Engineer: The target is a PIN domain-containing protein from Flavobacteriaceae: MKASDIERLIFSPFHTSKILHYFLSGAKSVNSKCIKTELVYLLLPFIYNNPIQSKLKNLNTNSKFNAFIVNTDFDIFISSLNQRINDYRKTTNTAIIILANEIDLDINEFLIPNTEIHYKEEKDNYLKPIYKAAYNLGVILGKEQYLSVFKKLRITEI

The starting design is a 78-residue minibinder: SEAAEKARELFQEFKEDGSAEALKRFAEYIVDNLSSGSSSEEKLKFFKEILKILPKKYQRVVEFAFYGYNYSFFDFLN

Predicted starting complex, target first:
């Protein structure tokens, strides 16, 4: 798959739905309640930030969110985070609708998939690192109290 | 409304066709009409109409797309 095909795929609602599925699978692997629904809007701002994506794809399942923050210069990222959440909101909502069609997805206080996937099954060398980054973000956010995440990221609205 | 009728048609096309493209057209149309482009009155009318025609599993994402989210919303979901 050529790099130009990957860029076009990355912005596809179906690609976003797949990224979302890996994210939820990662959170579910460490928390039976998976993730607080509002946290889903952090996914695309994190994944589509190249420095953050690079750190995420190199994490392991023992990593914690606080350690990830300390080792990353988040001040620049946080300054634009609310805008990026808003910029991706339509894409995220579209991906949720698509995923809810593809699997049994419990959309309530928590966003909980009935089916889990793992990036080790993915063979494409372009897609696997992106899916791993999404999965790992799910793992580190799934370990956290959601208000602690918003406080650390200085989010007052999402 | 015309927007709600089109959404119903797109949902029906998706239900009959089952294709990825039909699903994409439906999902994007819903989100666009809830999130931008229209007056607040038109978005509210569309929101109320679409909740009547969609399966329950889409209800929460439609609500998120319409109301947006803020810090007070976290307190409500507590």
């Amino acid at each position: 798959m050529k790099a130009s095909d990957i860029e076009r795929l990355i912005f596809s609602p179906f690609h976003t739905s797949k990224i979302l599925h890996y994210f939820l699978s990662g959170a579910k692997s460490v928390n039976s309640k998976c993730i607080k629904t509002e946290l889903v809007y952090l996914l695309l701002p994190f994944i589509y930030n190249n420095p953050i994506q690079s750190k995420l794809k190199n994490l392991n399942t023992n990593s914690k969110f606080n350690a990830f923050i300390v080792n990353t210069d988040f001040d620049i990222f946080i300054s634009s985070l609310n805008q990026r959440i808003n910029d991706y909101r339509k894409t995220t909502n579209t991906a949720i609708i698509i995923l809810a069609n593809e699997i049994d997805l419990d959309i309530n206080e928590f966003l909980i998939p009935n089916t889990e996937i793992h990036y080790k099954e993915e063979k494409d060398n372009y897609l696997k690192p992106i899916y791993k980054a999404a999965y790992n973000l799910g793992v580190i956010l799934g370990k956290e109290q959601y208000l602690s995440v918003f406080k650390k990221l200085r989010i007052t609205e999402i | 409304s015309e927007a709600a009728e089109k959404a119903r048609e797109l949902f029906q096309e998706f239900k009959e066709d089952g294709s990825a493209e039909a699903l994409k057209r439906f999902a994007e149309y819903i989100v666009d009409n809830l999130s931008s482009g229209s007056s607040s009155e038109e978005k509210l009318k569309f929101f109320k109409e679409i909740l009547k025609i969609l399966p329950k599993k889409y209800q929460r994402v439609v609500e998120f797309a319409f109301y947006g989210y803020n810090y007070s919303f976290f307190d409500f979901l507590n």

Where do they meet?

Analyst: Mainly along the target's helical stretch from R89 to N101, which faces binder helices 2 and 4. Binder helix 5 reaches toward target E38 and I158. Nothing here has been assayed: the structures and every effect on binding are model predictions.

Engineer: What does A20G do in helix 2?

Analyst: Computed binding is essentially unchanged, so the starting design remains the current lead. Alanine rests against target F14, while glycine hardly reaches it. That methyl contact seems to contribute little.

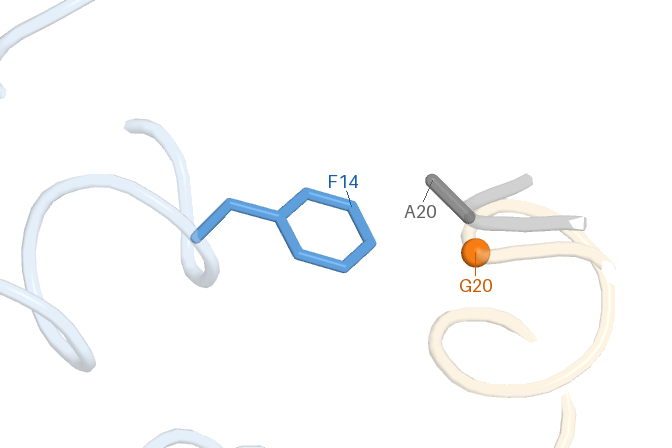
A20G beside target F14, with the old side chain gray, the new one orange and target residues blue. In every panel, a dashed line is a polar contact in that particular model; the description keeps to bonds found in a majority of the models.

Engineer: What about A20L+F64A?

Analyst: Computed binding goes down. Binder A20 touches target F14 and binder F64 touches target T37, but the variant has no reliable placement. Added bulk at 20 or the missing ring at 64 could be responsible.

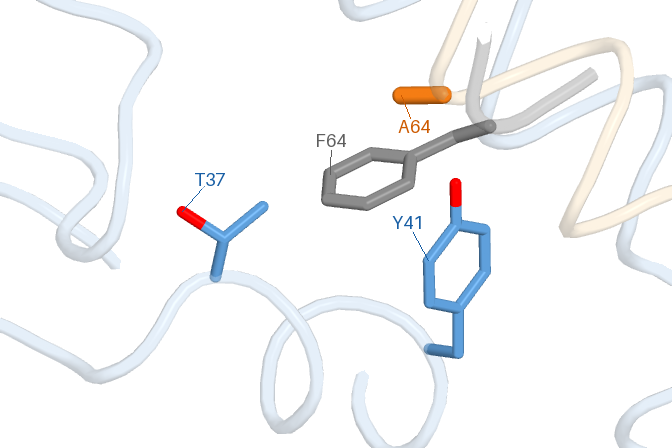
F64A near target T37 and Y41, with the variant laid onto the earlier design's pose.

Engineer: And F14Y, in binder helix 1?

Analyst: The modelled interaction gets weaker. The phenylalanine lies against target N101, and with tyrosine the pose becomes uncertain. The added hydroxyl may lack room or a hydrogen-bond partner.

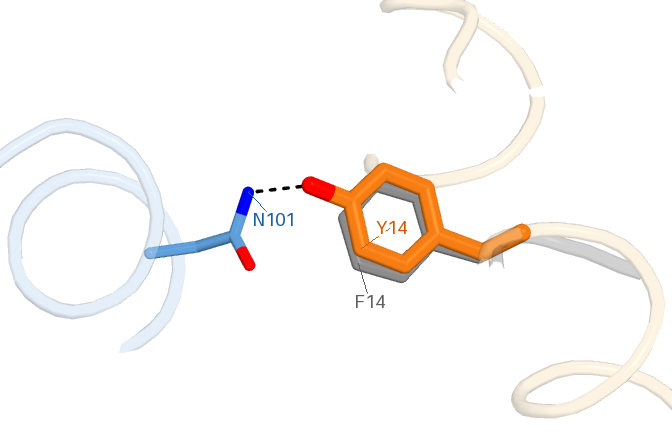
F14Y beside target N101.

Engineer: How does V31Y fare?

Analyst: It is predicted to destabilize the complex severely. Valine in helix 2 nestles against target K90, N93 and T94. The variant cannot be placed with confidence, plausibly because a large ring does not fit where the helices approach so closely.

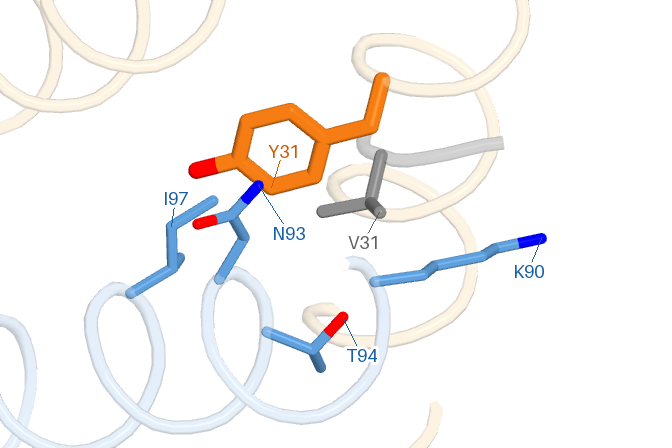
V31Y with target K90, N93, T94 and I97.

Engineer: What happens with V61M+F74Y?

Analyst: Computed binding goes down. In the current lead, binder V61 meets target N93, I96 and I97, and binder F74 meets target F150 and I158. A longer chain or a new hydroxyl could disturb these largely nonpolar patches, but no dependable pose shows which.

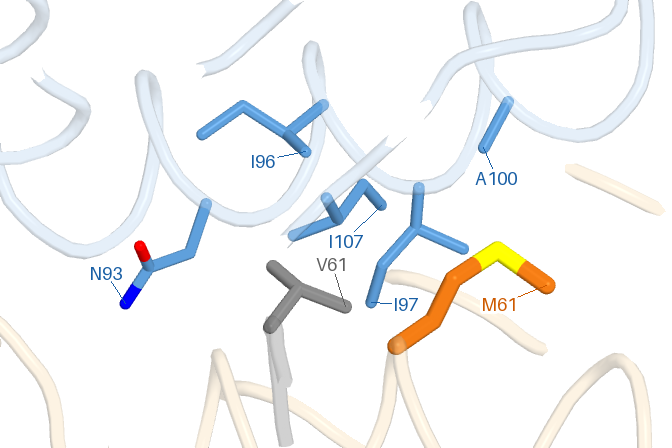
V61M with target N93, I96, I97, A100 and I107.

Engineer: And F14W+K57M?

Analyst: The modelled interaction gets much weaker, and the binding arrangement is unresolved. Tryptophan enlarges the ring next to target N101, while methionine cannot make the lysine side chain's kind of hydrogen bond; binder K57 bonds to the backbone of target A100. Either change might hurt.

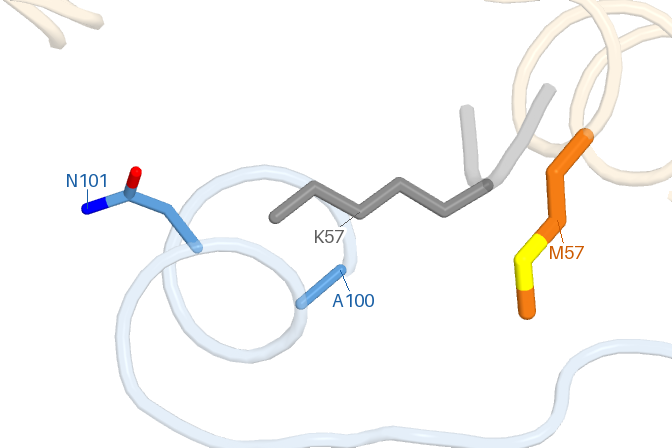
K57M near target A100 and N101, with the variant laid onto the earlier design's pose.

Engineer: What does A65V do in helix 4?

Analyst: Computed binding goes up, and this becomes the current lead. Alanine only grazes target N93, whereas valine sits against it, probably filling a small gap. Binder F64 gains target Y41 and I107, and binder V61 also reaches I107, although binder Y58 leaves target I97.

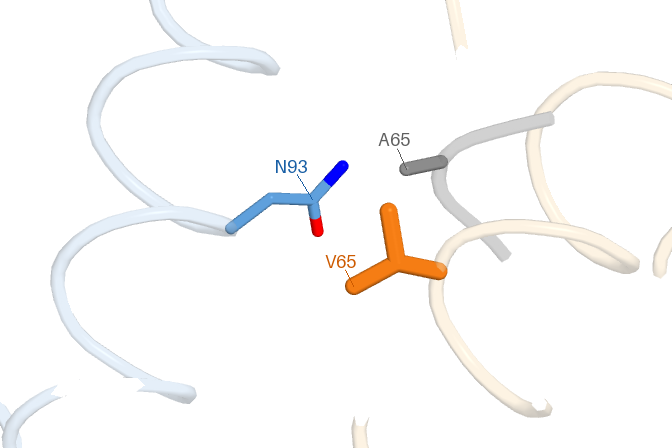
A65V beside target N93.

Engineer: How about G68Y, further along that helix?

Analyst: It is predicted to destabilize the complex, so it is dropped. Glycine has no lasting target contact, and tyrosine merely brushes target Y41 and I158. Here the ring seems to add bulk without settling in.

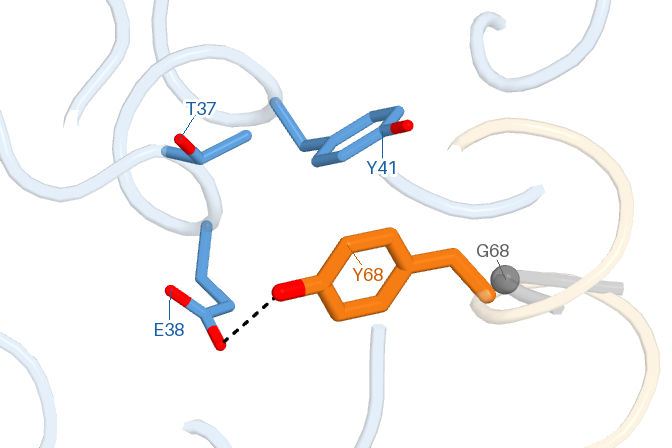
G68Y with target T37, E38 and Y41.

Engineer: What comes of Y58L+L77F?

Analyst: The modelled interaction gets stronger, and both substitutions join the current lead. Binder 58 trades a hydrogen bond to target N101 for packing against A100 and N101. Binder 77, in helix 5, moves from target Y146 to T37, E38, N108 and E109. Binder F76 also gains target N108, while binder S36 loses its hydrogen bond to target K90. Better packing may outweigh the lost bonds, but neither substitution can be credited alone.

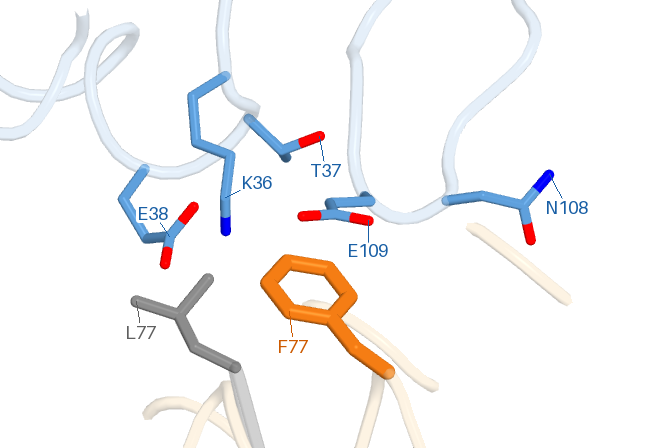
L77F with target K36, T37, E38, N108 and E109, the old binder laid onto the new pose.

Engineer: And R60Y+F76K?

Analyst: Computed binding goes down sharply. Binder R60 hydrogen-bonds to target N108 and the backbone of I107; tyrosine scarcely reaches I107. Lysine at 76 gives up the ring's contact with target N108, and binder F77 loses target N108 and E109. The hold on that loop appears to unravel.

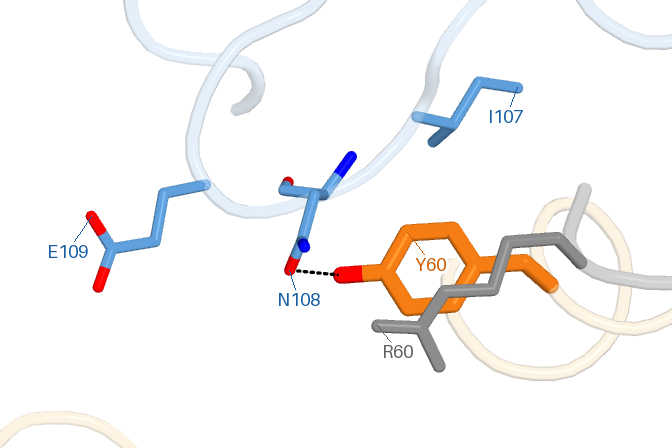
R60Y with target I107, N108 and E109.

Engineer: What about F64I+F73M?

Analyst: The pair is predicted to destabilize the complex. Isoleucine at 64 keeps target T37 but loses Y41 and I107. Methionine at 73 retains target E38 and Y41 and adds I158, including a backbone hydrogen bond. The lost reach of binder F64 is a plausible cause, though binder K57 also shifts off target N101.

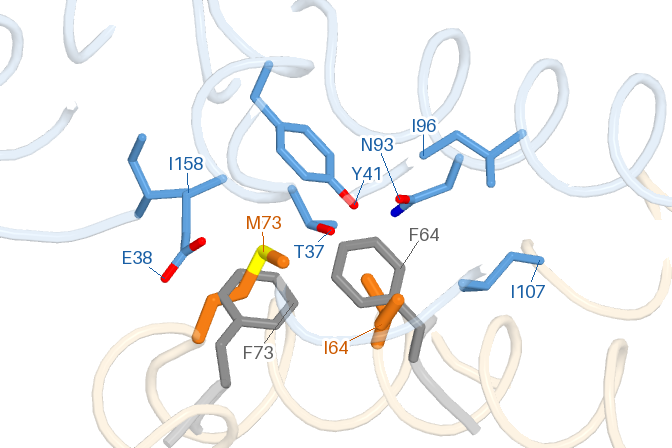
F64I+F73M with target T37, E38, Y41, N93, I96, I107 and I158.

Engineer: How does E21V+R60A turn out?

Analyst: The modelled interaction gets weaker. Binder 21 stays clear of the target either way. Alanine at 60 cannot make arginine's hydrogen bonds, and binder F76 and F77 both leave target N108. That points toward position 60 without isolating it.

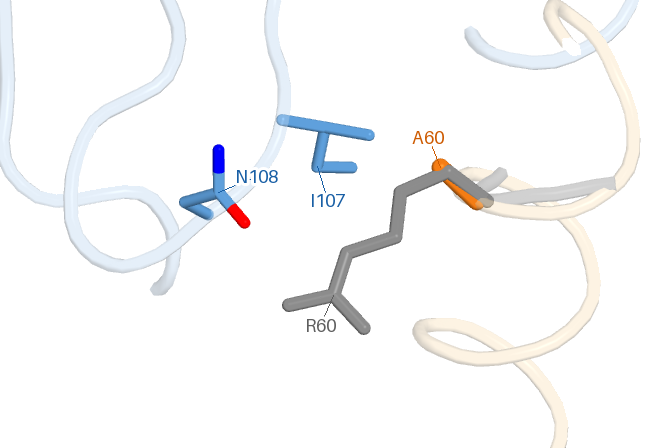
R60A with target I107 and N108.

Engineer: And F73N+F76V, both in helix 5?

Analyst: Computed binding goes down. Asparagine at 73 exchanges packing against target E38 and Y41 for a backbone hydrogen bond with I158. Valine at 76 moves from target N108 to F150 and T156, also bonding to the T156 backbone. These new bonds apparently do not repay the lost aromatic packing.

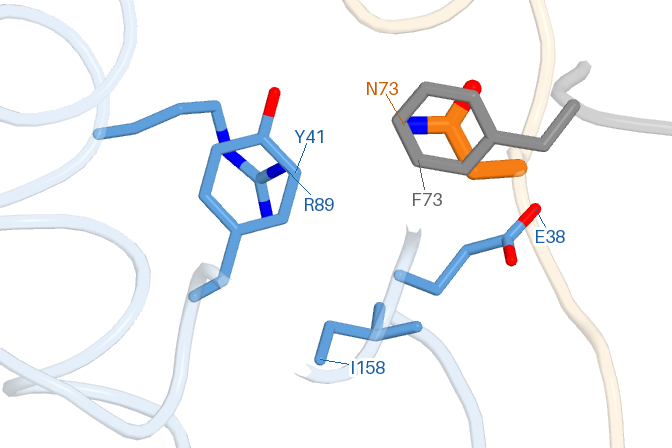
F73N with target E38, Y41, R89 and I158.

Engineer: What does R60E+F77N do?

Analyst: It is predicted to destabilize the complex greatly. Glutamate cannot donate arginine's hydrogen bonds, and may be repelled by nearby target D106 and E109. Asparagine at 77 abandons target T37, E38, N108 and E109 and only skims T156. Both changes remove contacts with the same loop.

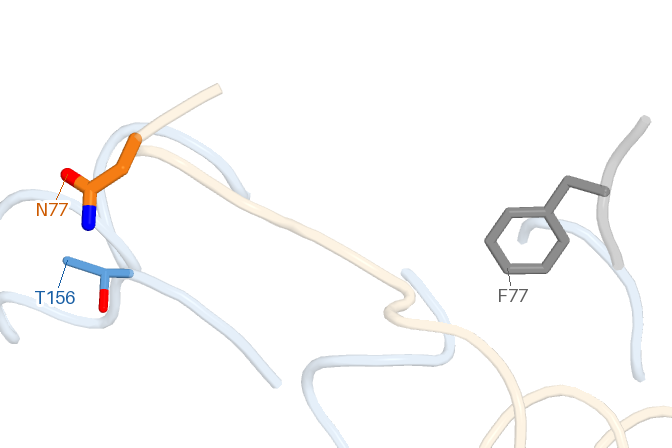
F77N near target T156, with the old binder laid onto the new pose.

Engineer: What about R60Q alone?

Analyst: The modelled interaction gets weaker. Glutamine makes only glancing contact with target L105 through N108, without arginine's hydrogen bonds, and binder F76 loses target N108. This isolates position 60: polarity is not enough, and arginine's reach and charged hydrogen-bonding tip probably matter.

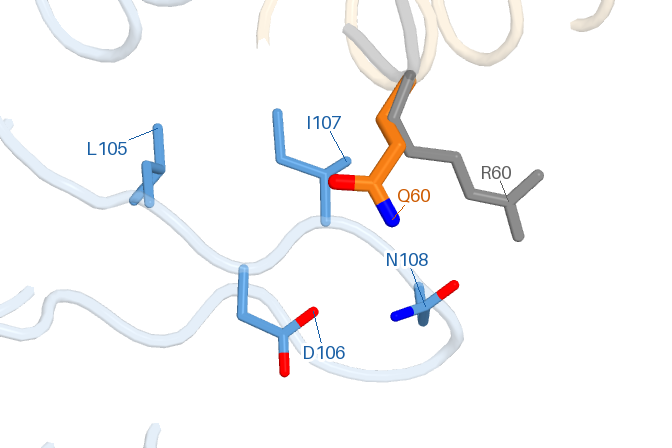
R60Q with target L105, D106, I107 and N108.

Engineer: And V61A+G68Y?

Analyst: Computed binding goes up, making this the current lead. Alanine at 61 keeps target I97 but releases I96 and A100. Tyrosine at 68 now lies against target Y41, R89 and I158 and hydrogen-bonds to R89. Binder F64 gains target I96, and binder V65 gains I97. G68Y alone lowered computed binding, so the smaller residue at 61 may let helix 4 settle and seat the ring. However, Y58L+L77F has also arrived since then and could contribute.

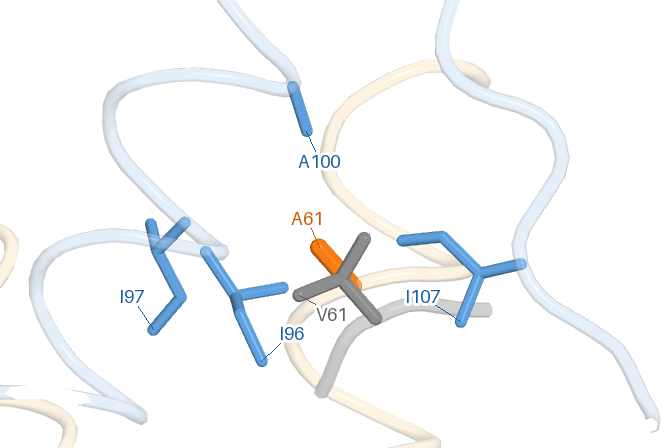
V61A with target I96, I97, A100 and I107.

Engineer: How does A20R+F46A fare?

Analyst: The modelled interaction gets weaker. Arginine keeps the contact with target F14 and adds a salt bridge to E102, while binder 46, in helix 3, has no sustained target contact before or after. The contacts do not explain the decline; losing F46 might loosen the binder's own fold.

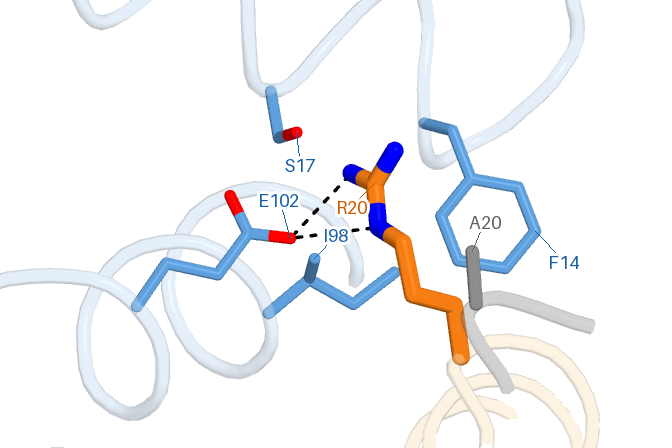
A20R with target F14, S17, I98 and E102.

Engineer: What about L23M+Y69F?

Analyst: Computed binding holds about level, and the current lead stays. Methionine at 23 keeps target I98 and N101 and adds I97. Phenylalanine at 69 replaces a hydrogen bond to target N93 with packing against R89, K90 and N93. The changes may each be minor, or may cancel.

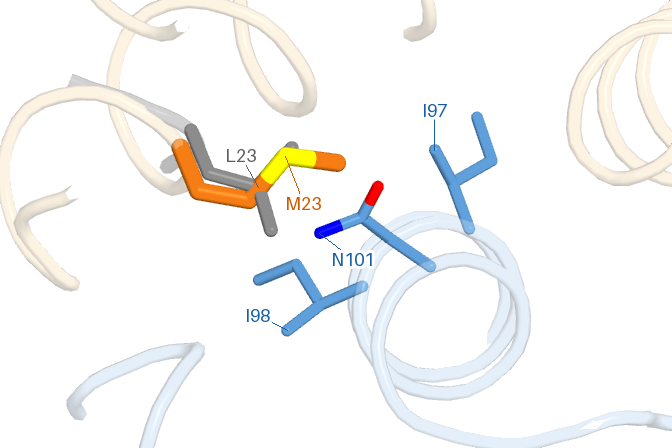
L23M with target I97, I98 and N101.

Engineer: And A27L+Y69Q?

Analyst: Computed binding goes down steeply. Leucine at 27 touches target I97 and I98 as alanine does, but binder L23 loses both I98 and N101, and binder F14 also loses target N101. Glutamine at 69 meets target R89 but lacks the bond to N93. Leucine may wedge the helices apart, though losing the ring at 69 could matter too.

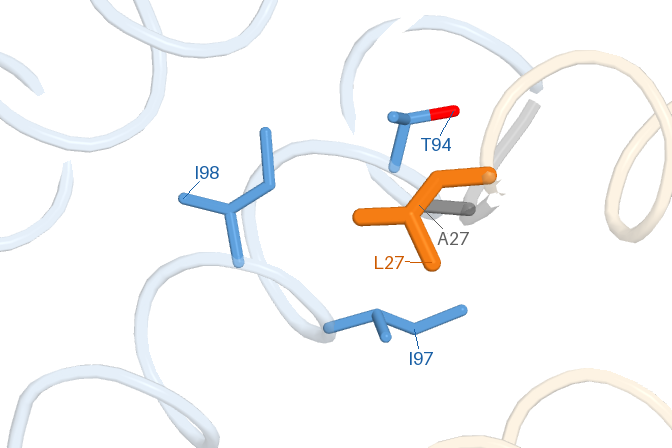
A27L with target T94, I97 and I98.

Engineer: Which design comes out best overall?

Analyst: The one carrying Y58L+V61A+A65V+G68Y+L77F. Its modelled interaction is far stronger than the starting design's, and the interface is predicted with confidence. Its sequence is: SEAAEKARELFQEFKEDGSAEALKRFAEYIVDNLSSGSSSEEKLKFFKEILKILPKKLQRAVEFVFYYYNYSFFDFFN

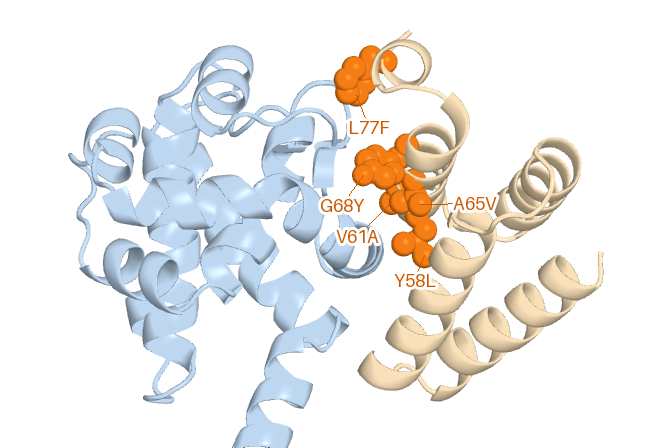
The final complex, with the target pale blue, the binder pale orange and side chains that differ from the start as orange spheres.

Engineer: So what does this target want from a binder?

Analyst: The predictions favor compact nonpolar side chains against the target helix around N93 and I97: binder A27, V31, A61 and V65. Binder F14, L23 and L58 gather around target N101, and binder D32 forms a salt bridge with target K90.

They favor aromatic rings beside that helix. Binder F64 spans target T37, Y41, I96 and I107, and binder F73, F76 and F77 cover target E38, I158 and I107 through E109. Binder Y68 suits target Y41 and R89, but is favored only alongside the other retained substitutions. The clearest polar preference is arginine at binder 60, hydrogen-bonding to target N108 and the I107 backbone.

They argue against replacing binder R60, adding a hydroxyl to binder F14 or putting tyrosine at binder 31. With less certainty, because the substitutions come in pairs, they also disfavor extra bulk at binder 27 or 61 and removing the rings at 64, 73, 76 or 77.